# Editing a minibinder against a PACMAD clade BTB protein

The target was a BTB domain-containing protein from the PACMAD clade, possibly a single domain of it.

Target sequence: MVFKAELFGEMKEKDTSCITIDDMDPAIFEALLYFIYTDLLPDDCNADNQDVMMQHLLVAADRYGLDRLRLMCEEKLCESMDVQTVATILALAEQHHCAQLKDVCLEFIASHDVLGVVMQTDEFKHLTTSCPSIMKDILDKVAANAIRRE

Starting minibinder: SRRRREIRREFEDILEESEDESFEAQVKLIQALSKFAARIPDDEEKAEAMLLLFRYLIPIIREKRRQ

Computed backbone of the complex, before any changes:
Amino acid sequence: MVFKAELFGEMKEKDTSCITIDDMDPAIFEALLYFIYTDLLPDDCNADNQDVMMQHLLVAADRYGLDRLRLMCEEKLCESMDVQTVATILALAEQHHCAQLKDVCLEFIASHDVLGVVMQTDEFKHLTTSCPSIMKDILDKVAANAIRRE
Amino acid sequence: SRRRREIRREFEDILEESEDESFEAQVKLIQALSKFAARIPDDEEKAEAMLLLFRYLIPIIREKRRQ
């Protein structure tokens, strides 16, 4: 544990000052340690809070340069994506440069029935303030999809 | 603010002028306006402009699908 915690503390963060992994949610820290030891996600990542857990784990994986873990989190988020989560996942994908996840989110939203429902969510409202540039990407995808179906 | 109302009014006027155009022409106009809106430096103004374009786009798509 001490050796692994030392290794974890020396992992590079892109924009780290003196902020350490001490501020991390214990559950997220445990999942990171489990991955480092086993190269697998913990079994309890399949619990009812899986979407929220995968979102936090994606952020941590990107912060600490754990590319395989990041891709595993992306896959899980794609599998569980719905109208309540897609705006949040899209914001994360933009922030963490997850190009494939971003495209999956845009395709999900491009359905005209889904776009109307997604726009009514609090998560979409937050998306307009947190990632305002993504609005054009959404509009472009929806418009292109609508023209193709004509 | 007054600037937001001016941009909103200009977009509404352009979109209302296009109501008789084809489905594809209306969608491409909305895409063109989104390029202008994306260059708005103020994030709140940009978001409001984009939301306006979404509010016009959704009914256009829904009406097309009913046909």

All the structures described here, and every gain, loss or lack of change, are computational estimates rather than measurements.

## Where the second and third helices meet the target

The first design made the edit L53M in the binder's third helix, and predicted affinity fell sharply. In the starting sequence, which served as the initial template, L53 rested against the target's L139. With methionine there, the binder could not be placed on the target with confidence. Both side chains are hydrophobic, but leucine is branched and compact while methionine is longer and more flexible, so this position may depend on shape as well as greasiness.

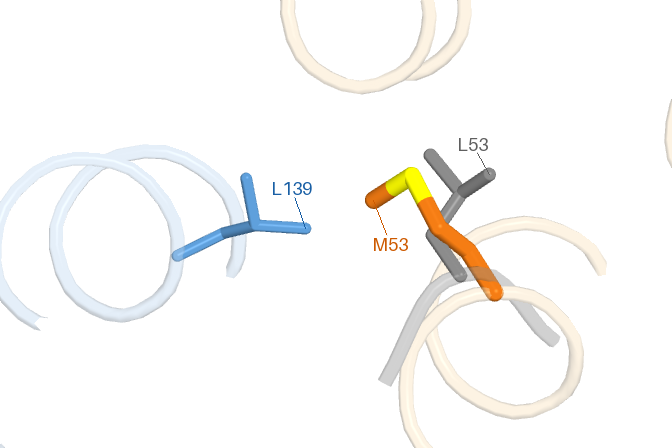
L53M overlaid on the template's pose near the target's L139, with the old side chain in gray, the new one in orange and target residues in blue. In every panel, a dashed line is a polar contact in that particular model; only those that persist from model to model count as bonds in the text.

The next design combined V27T and Q31Y in the second helix with A47V in the third, and it scored far below the template. V27 had touched the target's A143 and I147, Q31 had lain against A143, and A47 had met T128. No dependable model of the new complex emerged. Threonine brings a hydroxyl to a nonpolar contact, while tyrosine and valine add bulk, so any of the three edits could have disturbed the fit.

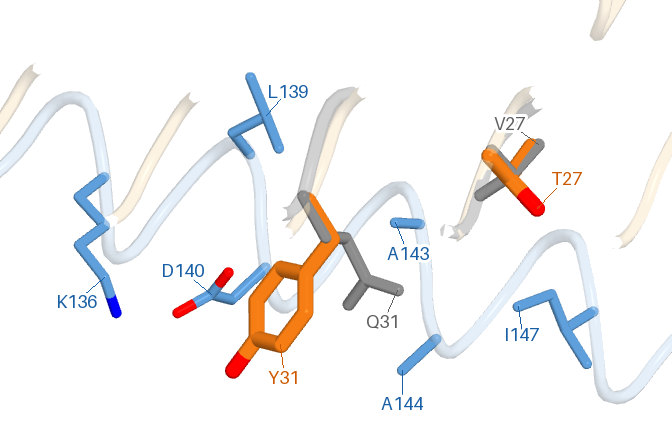
Q31Y and V27T superimposed on the template's pose, with target residues including L139, D140, A143 and I147.

F23E, E24S and A38N, applied together, were computed to be strongly unfavorable. The ring of F23 had covered the target's A146 and E150, E24 had only grazed I147, and A38 had sat against K136. The position of the edited binder was uncertain. F23E is a plausible culprit, since it replaces an aromatic surface with a negative charge beside the target's acidic E150, but it was not tested alone.

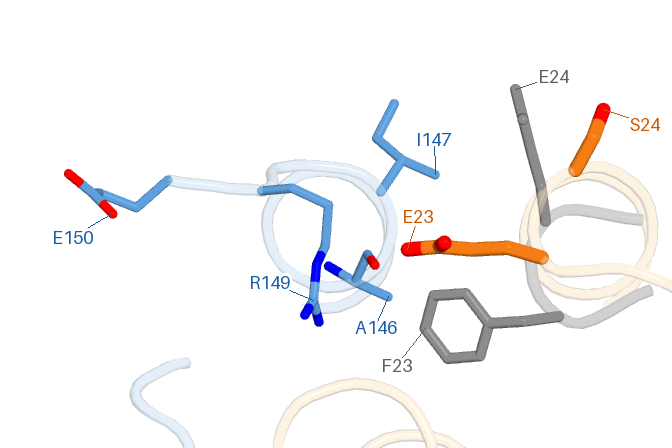
F23E and E24S beside the target's A146, I147, R149 and E150.

## The end of the third helix

R65E reversed a charge near the binder's C-terminus and was predicted to be highly deleterious. R65 had leaned on the target's R149, bringing two positive charges close together. On paper, glutamate would turn that repulsion into attraction, yet the design had no reliable binding arrangement. The starting contacts do not readily explain this, and they show how little a single pair of like charges says about a residue's overall contribution.

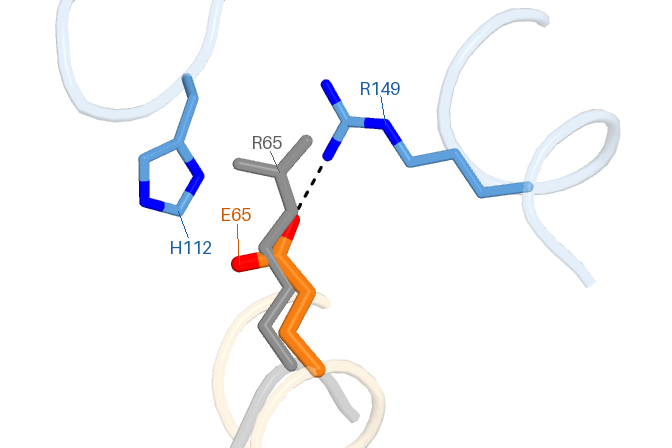
R65E with the target's H112 and R149.

One position earlier, K64H raised predicted affinity. The lysine had made only glancing contact with the target's E150, whereas the histidine settled against it. A compact ring has fewer conformations to give up than a long lysine chain, and it can also donate a hydrogen bond, which may make it a steadier partner for this glutamate. The design carrying H64 became the template.

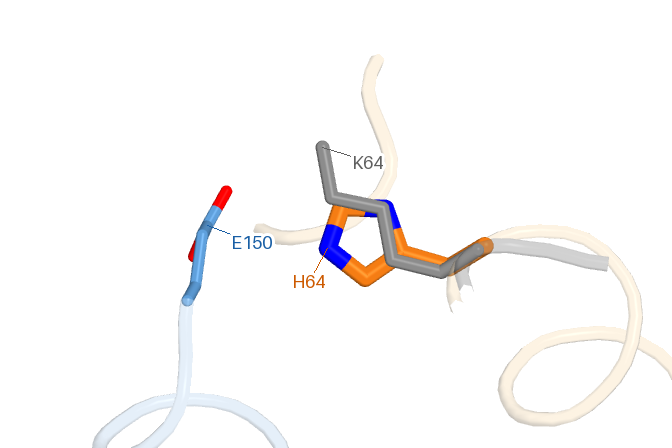
K64H next to the target's E150.

## Along the third helix

K46M, near the start of the third helix, scored below the new template. K46 had contacted the target's P132, and methionine kept that contact while also reaching K136. Changes appeared farther away too. The binder's L51 gained the target's F124 and I61 moved from A146 to V142, while K28 lost I147 and L53 lost L139. This pattern suggests that the binder shifted on the target, and that the extra local contact did not make up for what was given away.

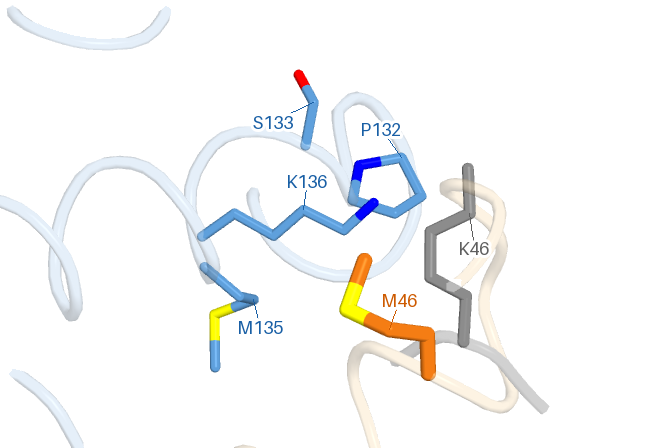
K46M among the target's P132, S133, M135 and K136.

With D43L, M50D and F54L in one design, predicted affinity dropped steeply. D43 had touched the target's P132, and M50 had lain across M135 and K136. F54 had been nestled among L115, M119, F124, M135, I138 and L139, a hydrophobic patch on the target's helices. The edited binder could not be positioned reliably. Aspartate puts a charge against nonpolar surface and leucine offers less area than phenylalanine, so there was more than one likely source of the loss.

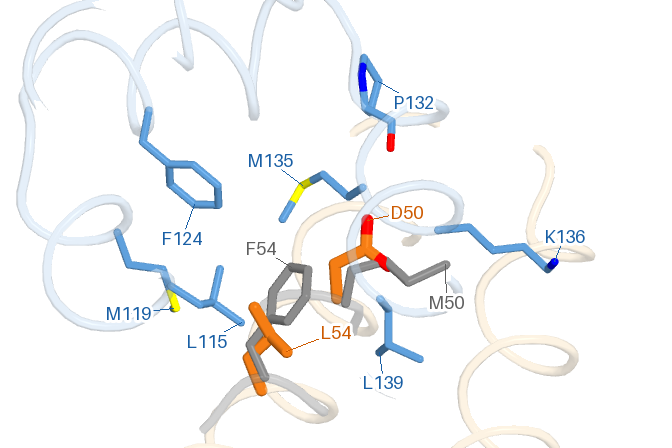
F54L and M50D overlaid on the template's pose, with target residues including L115, M119, M135, K136 and L139.

M50N on its own was computed to be very unfavorable. Where methionine had stretched along the target's M135 and K136, the asparagine design gave no trustworthy picture of the interface. Asparagine is short and polar, and it is also a poorer helix former. Because the edit stood alone, it showed that position 50 was sensitive in its own right, probably because it needs a side chain with nonpolar reach.

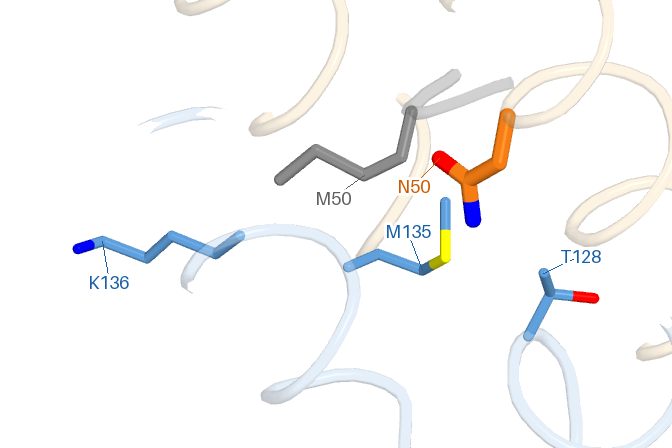
M50N near the target's T128, M135 and K136.

A design carrying E12R, D43P and F54R scored far below the template. E12, in the first helix, had no consistent contact with the target, while D43 had met P132 and F54 had occupied the hydrophobic patch. The resulting complex was too uncertain to interpret. Burying arginine among methionines and leucines should be costly, although proline's constraint on the backbone or the charge reversal at position 12 may also have contributed.

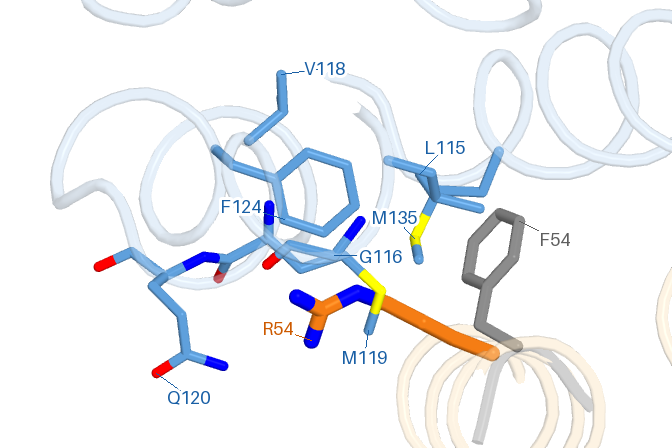
F54R superimposed on the template's pose, with target residues including L115, M119, F124 and M135.

The combination of K46L, M50W and H64N was predicted to be deleterious, though less severely. L46 retained the contact with the target's P132, and W50 kept M135 and K136 while extending to L139. N64, however, only brushed E150, where histidine had sat closely. Elsewhere the binder's Q31 picked up L139, but K28 lost I147, D43 lost P132 and L51 lost M135.

A large hydrophobic residue at position 50 was therefore compatible with a well-defined complex. The decline could have come from its bulk, from losing the lysine at position 46, or from the looser contact at position 64.

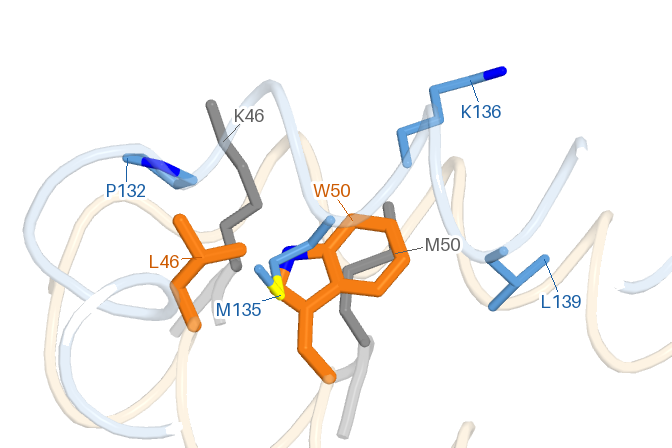
M50W and K46L against the target's P132, M135, K136 and L139.

Predicted affinity fell a long way with L57N. The leucine had rested on the target's V142, roughly a helical turn beyond the binder's F54, and without it the binder's placement became doubtful. Asparagine is close to leucine in size, but its amide needs hydrogen-bonding partners that a valine side chain cannot provide. The nonpolar character of this contact likely mattered.

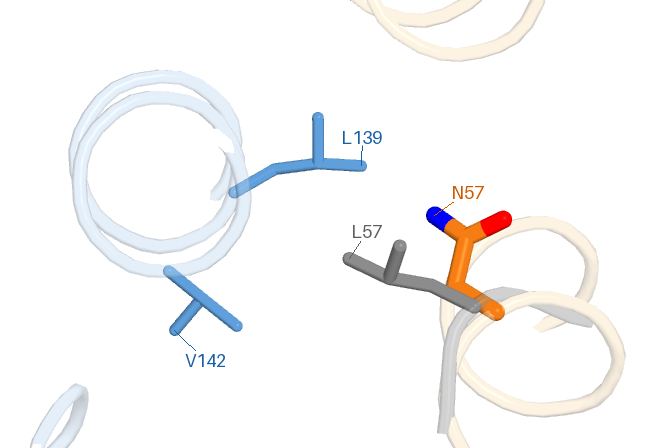
L57N overlaid on the template's pose beside the target's L139 and V142.

## Across both contact helices

S34Y, L57M and I58M together were computed to be highly unfavorable. In the template, S34 had sat against the target's L139, L57 against V142 and I58 against L115. No convincing complex was obtained for the new design. Tyrosine may have been too large for the space serine occupied. The methionines preserved hydrophobicity but removed branching, as L53M had, so the loss cannot be assigned to the tyrosine alone.

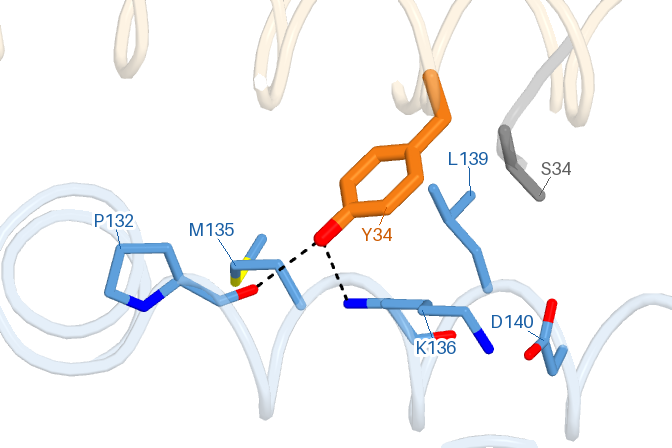
S34Y with the target's P132, M135, K136, L139 and D140.

The next design brought together E24R, K35A and F54L, and it too scored well below the template, by a large margin. E24 had been near the target's like-charged E150, K35 had lain along K136, and F54 had filled the hydrophobic patch. The first two edits might have eased charge repulsion, but the binding geometry was left unresolved. Shrinking F54 may have outweighed any such relief, though the companion edits could have carried costs of their own.

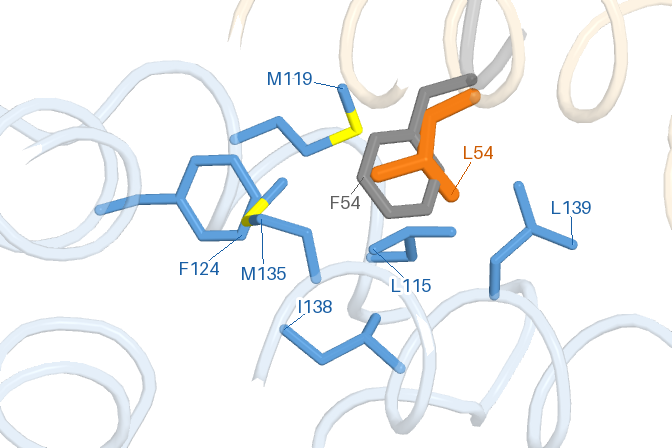
F54L facing the target's L115, M119, F124, M135, I138 and L139.

F23Y, F54T and R65A, made at once, were predicted to be strongly deleterious. F23 had covered the target's A146 and E150, and F54 had supplied the broad hydrophobic contact. In this template R65, though still near R149, also formed a salt bridge with the target's D113. The edited binder had no well-supported position. Threonine would leave much of the patch uncovered and alanine cannot form a salt bridge, so either could account for the result, and the effect of the added hydroxyl at position 23 remained unknown.

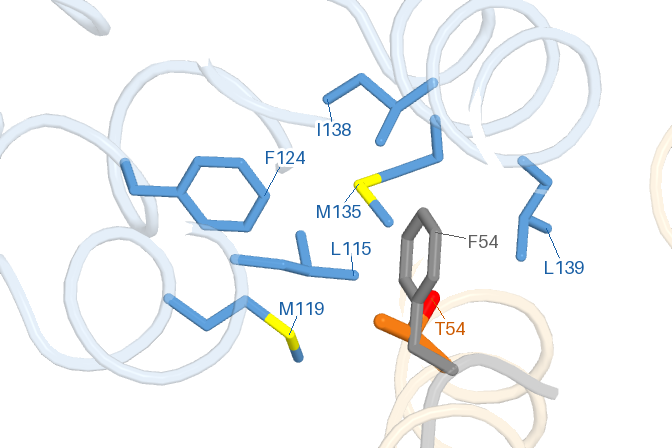
F54T with the target's L115, M119, F124, M135, I138 and L139.

R65A was then tested by itself, and predicted affinity again plunged. The edit removed the side chain that had touched and paired with the target's D113, and the complex could no longer be modelled with confidence. Neither glutamate nor alanine had been able to stand in for this arginine. Its length and positive charge may help hold the end of the helix in place, despite the target's nearby R149. This edit was also enough to produce a large loss without the preceding design's changes at F23 and F54.

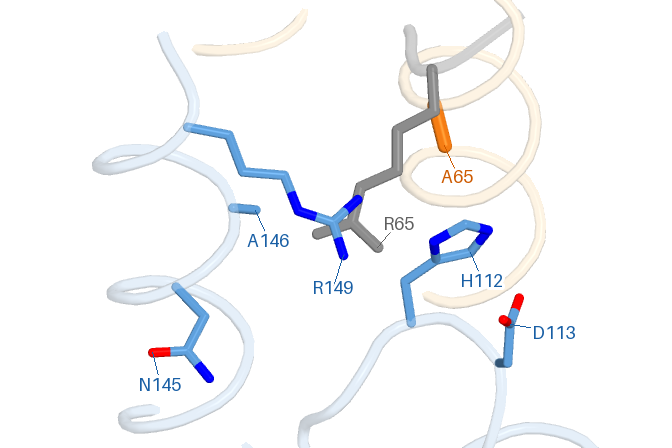
R65A near the target's H112, D113, N145, A146 and R149.

## The second helix

L29V, Q31M and K35E were jointly computed to be favorable. Position 29 made no lasting target contact as either leucine or valine. M31 lay against the target's A143, as glutamine had, but offered it a less polar side chain. E35 kept the contact with the target's K136 and added a salt bridge to it, at the price of sitting near the acidic D140. The binder's E24 also came to rest on I147 and was no longer close to E150.

Replacing a lysine beside a lysine with an oppositely charged pair is an appealing explanation, but no design separated the three edits. All were carried into the new template, along with H64.

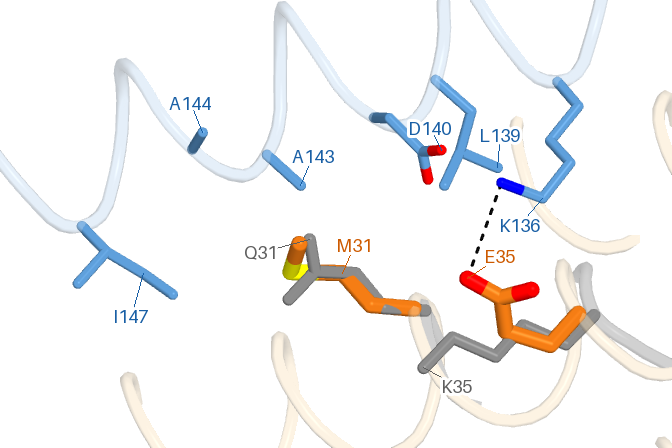
Q31M and K35E with target residues including K136, D140, A143 and I147.

Q26R scored above that template. Neither the glutamine nor the arginine touched the target consistently, so direct contacts do not explain the gain. Arginine might stabilize the helix or alter the charge balance around the binder's nearby acidic residues, but that is conjecture. R26 was kept in the template.

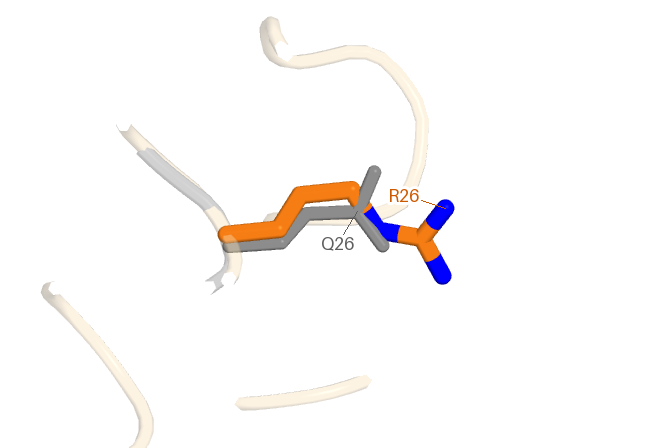
Q26R, with no target residue close enough to be drawn.

The neighboring edit A25D was predicted to be essentially neutral. Alanine and aspartate both stayed clear of regular contact with the target, which fits a position able to take a charge without disturbing the interface. The template kept A25.

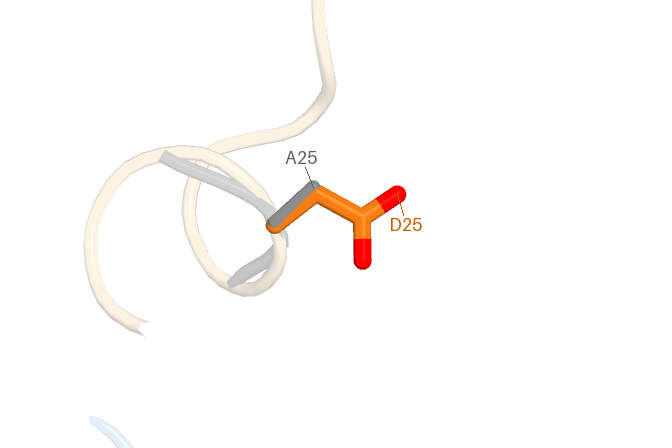
A25D, with no target residue near enough to appear.

## The whole interface

The best design overall carried Q26R, L29V, Q31M, K35E and K64H. It scored far above the starting sequence, and its interface was predicted with confidence. In its modelled complex, the binder's H64 formed a hydrogen bond to the target's E150, and S34 formed one to D140.

Final sequence: SRRRREIRREFEDILEESEDESFEARVKVIMALSEFAARIPDDEEKAEAMLLLFRYLIPIIREHRRQ

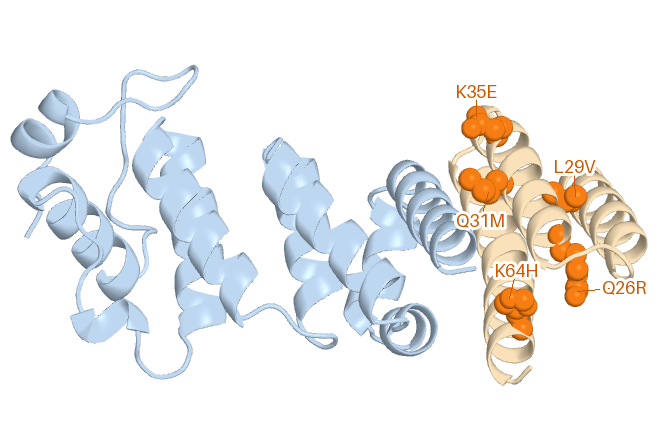
The final complex, with the target in pale blue, the binder in pale orange and the side chains that differ from the start as orange spheres.

The predictions favor a binder that lays a well-fitted nonpolar helical face over the target's L115, M119, M135, I138, L139 and V142. F54 sat at the center of that face, flanked by M50, L53, L57 and I58. Single edits argued for keeping nonpolar side chains at positions 50 and 57, and for leucine's particular shape at 53. Every design that replaced F54 fared much worse, although each contained other edits. On the second helix, F23 and V27 covered the target's A143, A146 and I147, and a small residue at 34 fitted beside L139, with the evidence for these again coming from combined edits.

Around the edges, the predictions favor histidine at binder position 64 for the target's E150, arginine at 65 within reach of D113, and lysine at 46 beside P132. Glutamate at 35, paired with the target's K136, and methionine at 31, against A143, were supported as a group with V29. Arginine at 26 helped without an evident contact. The changes to avoid, on these estimates, are putting polar or charged groups into the hydrophobic center, assuming that one hydrophobic side chain can replace another, and removing R65 merely because it sits near another positive charge.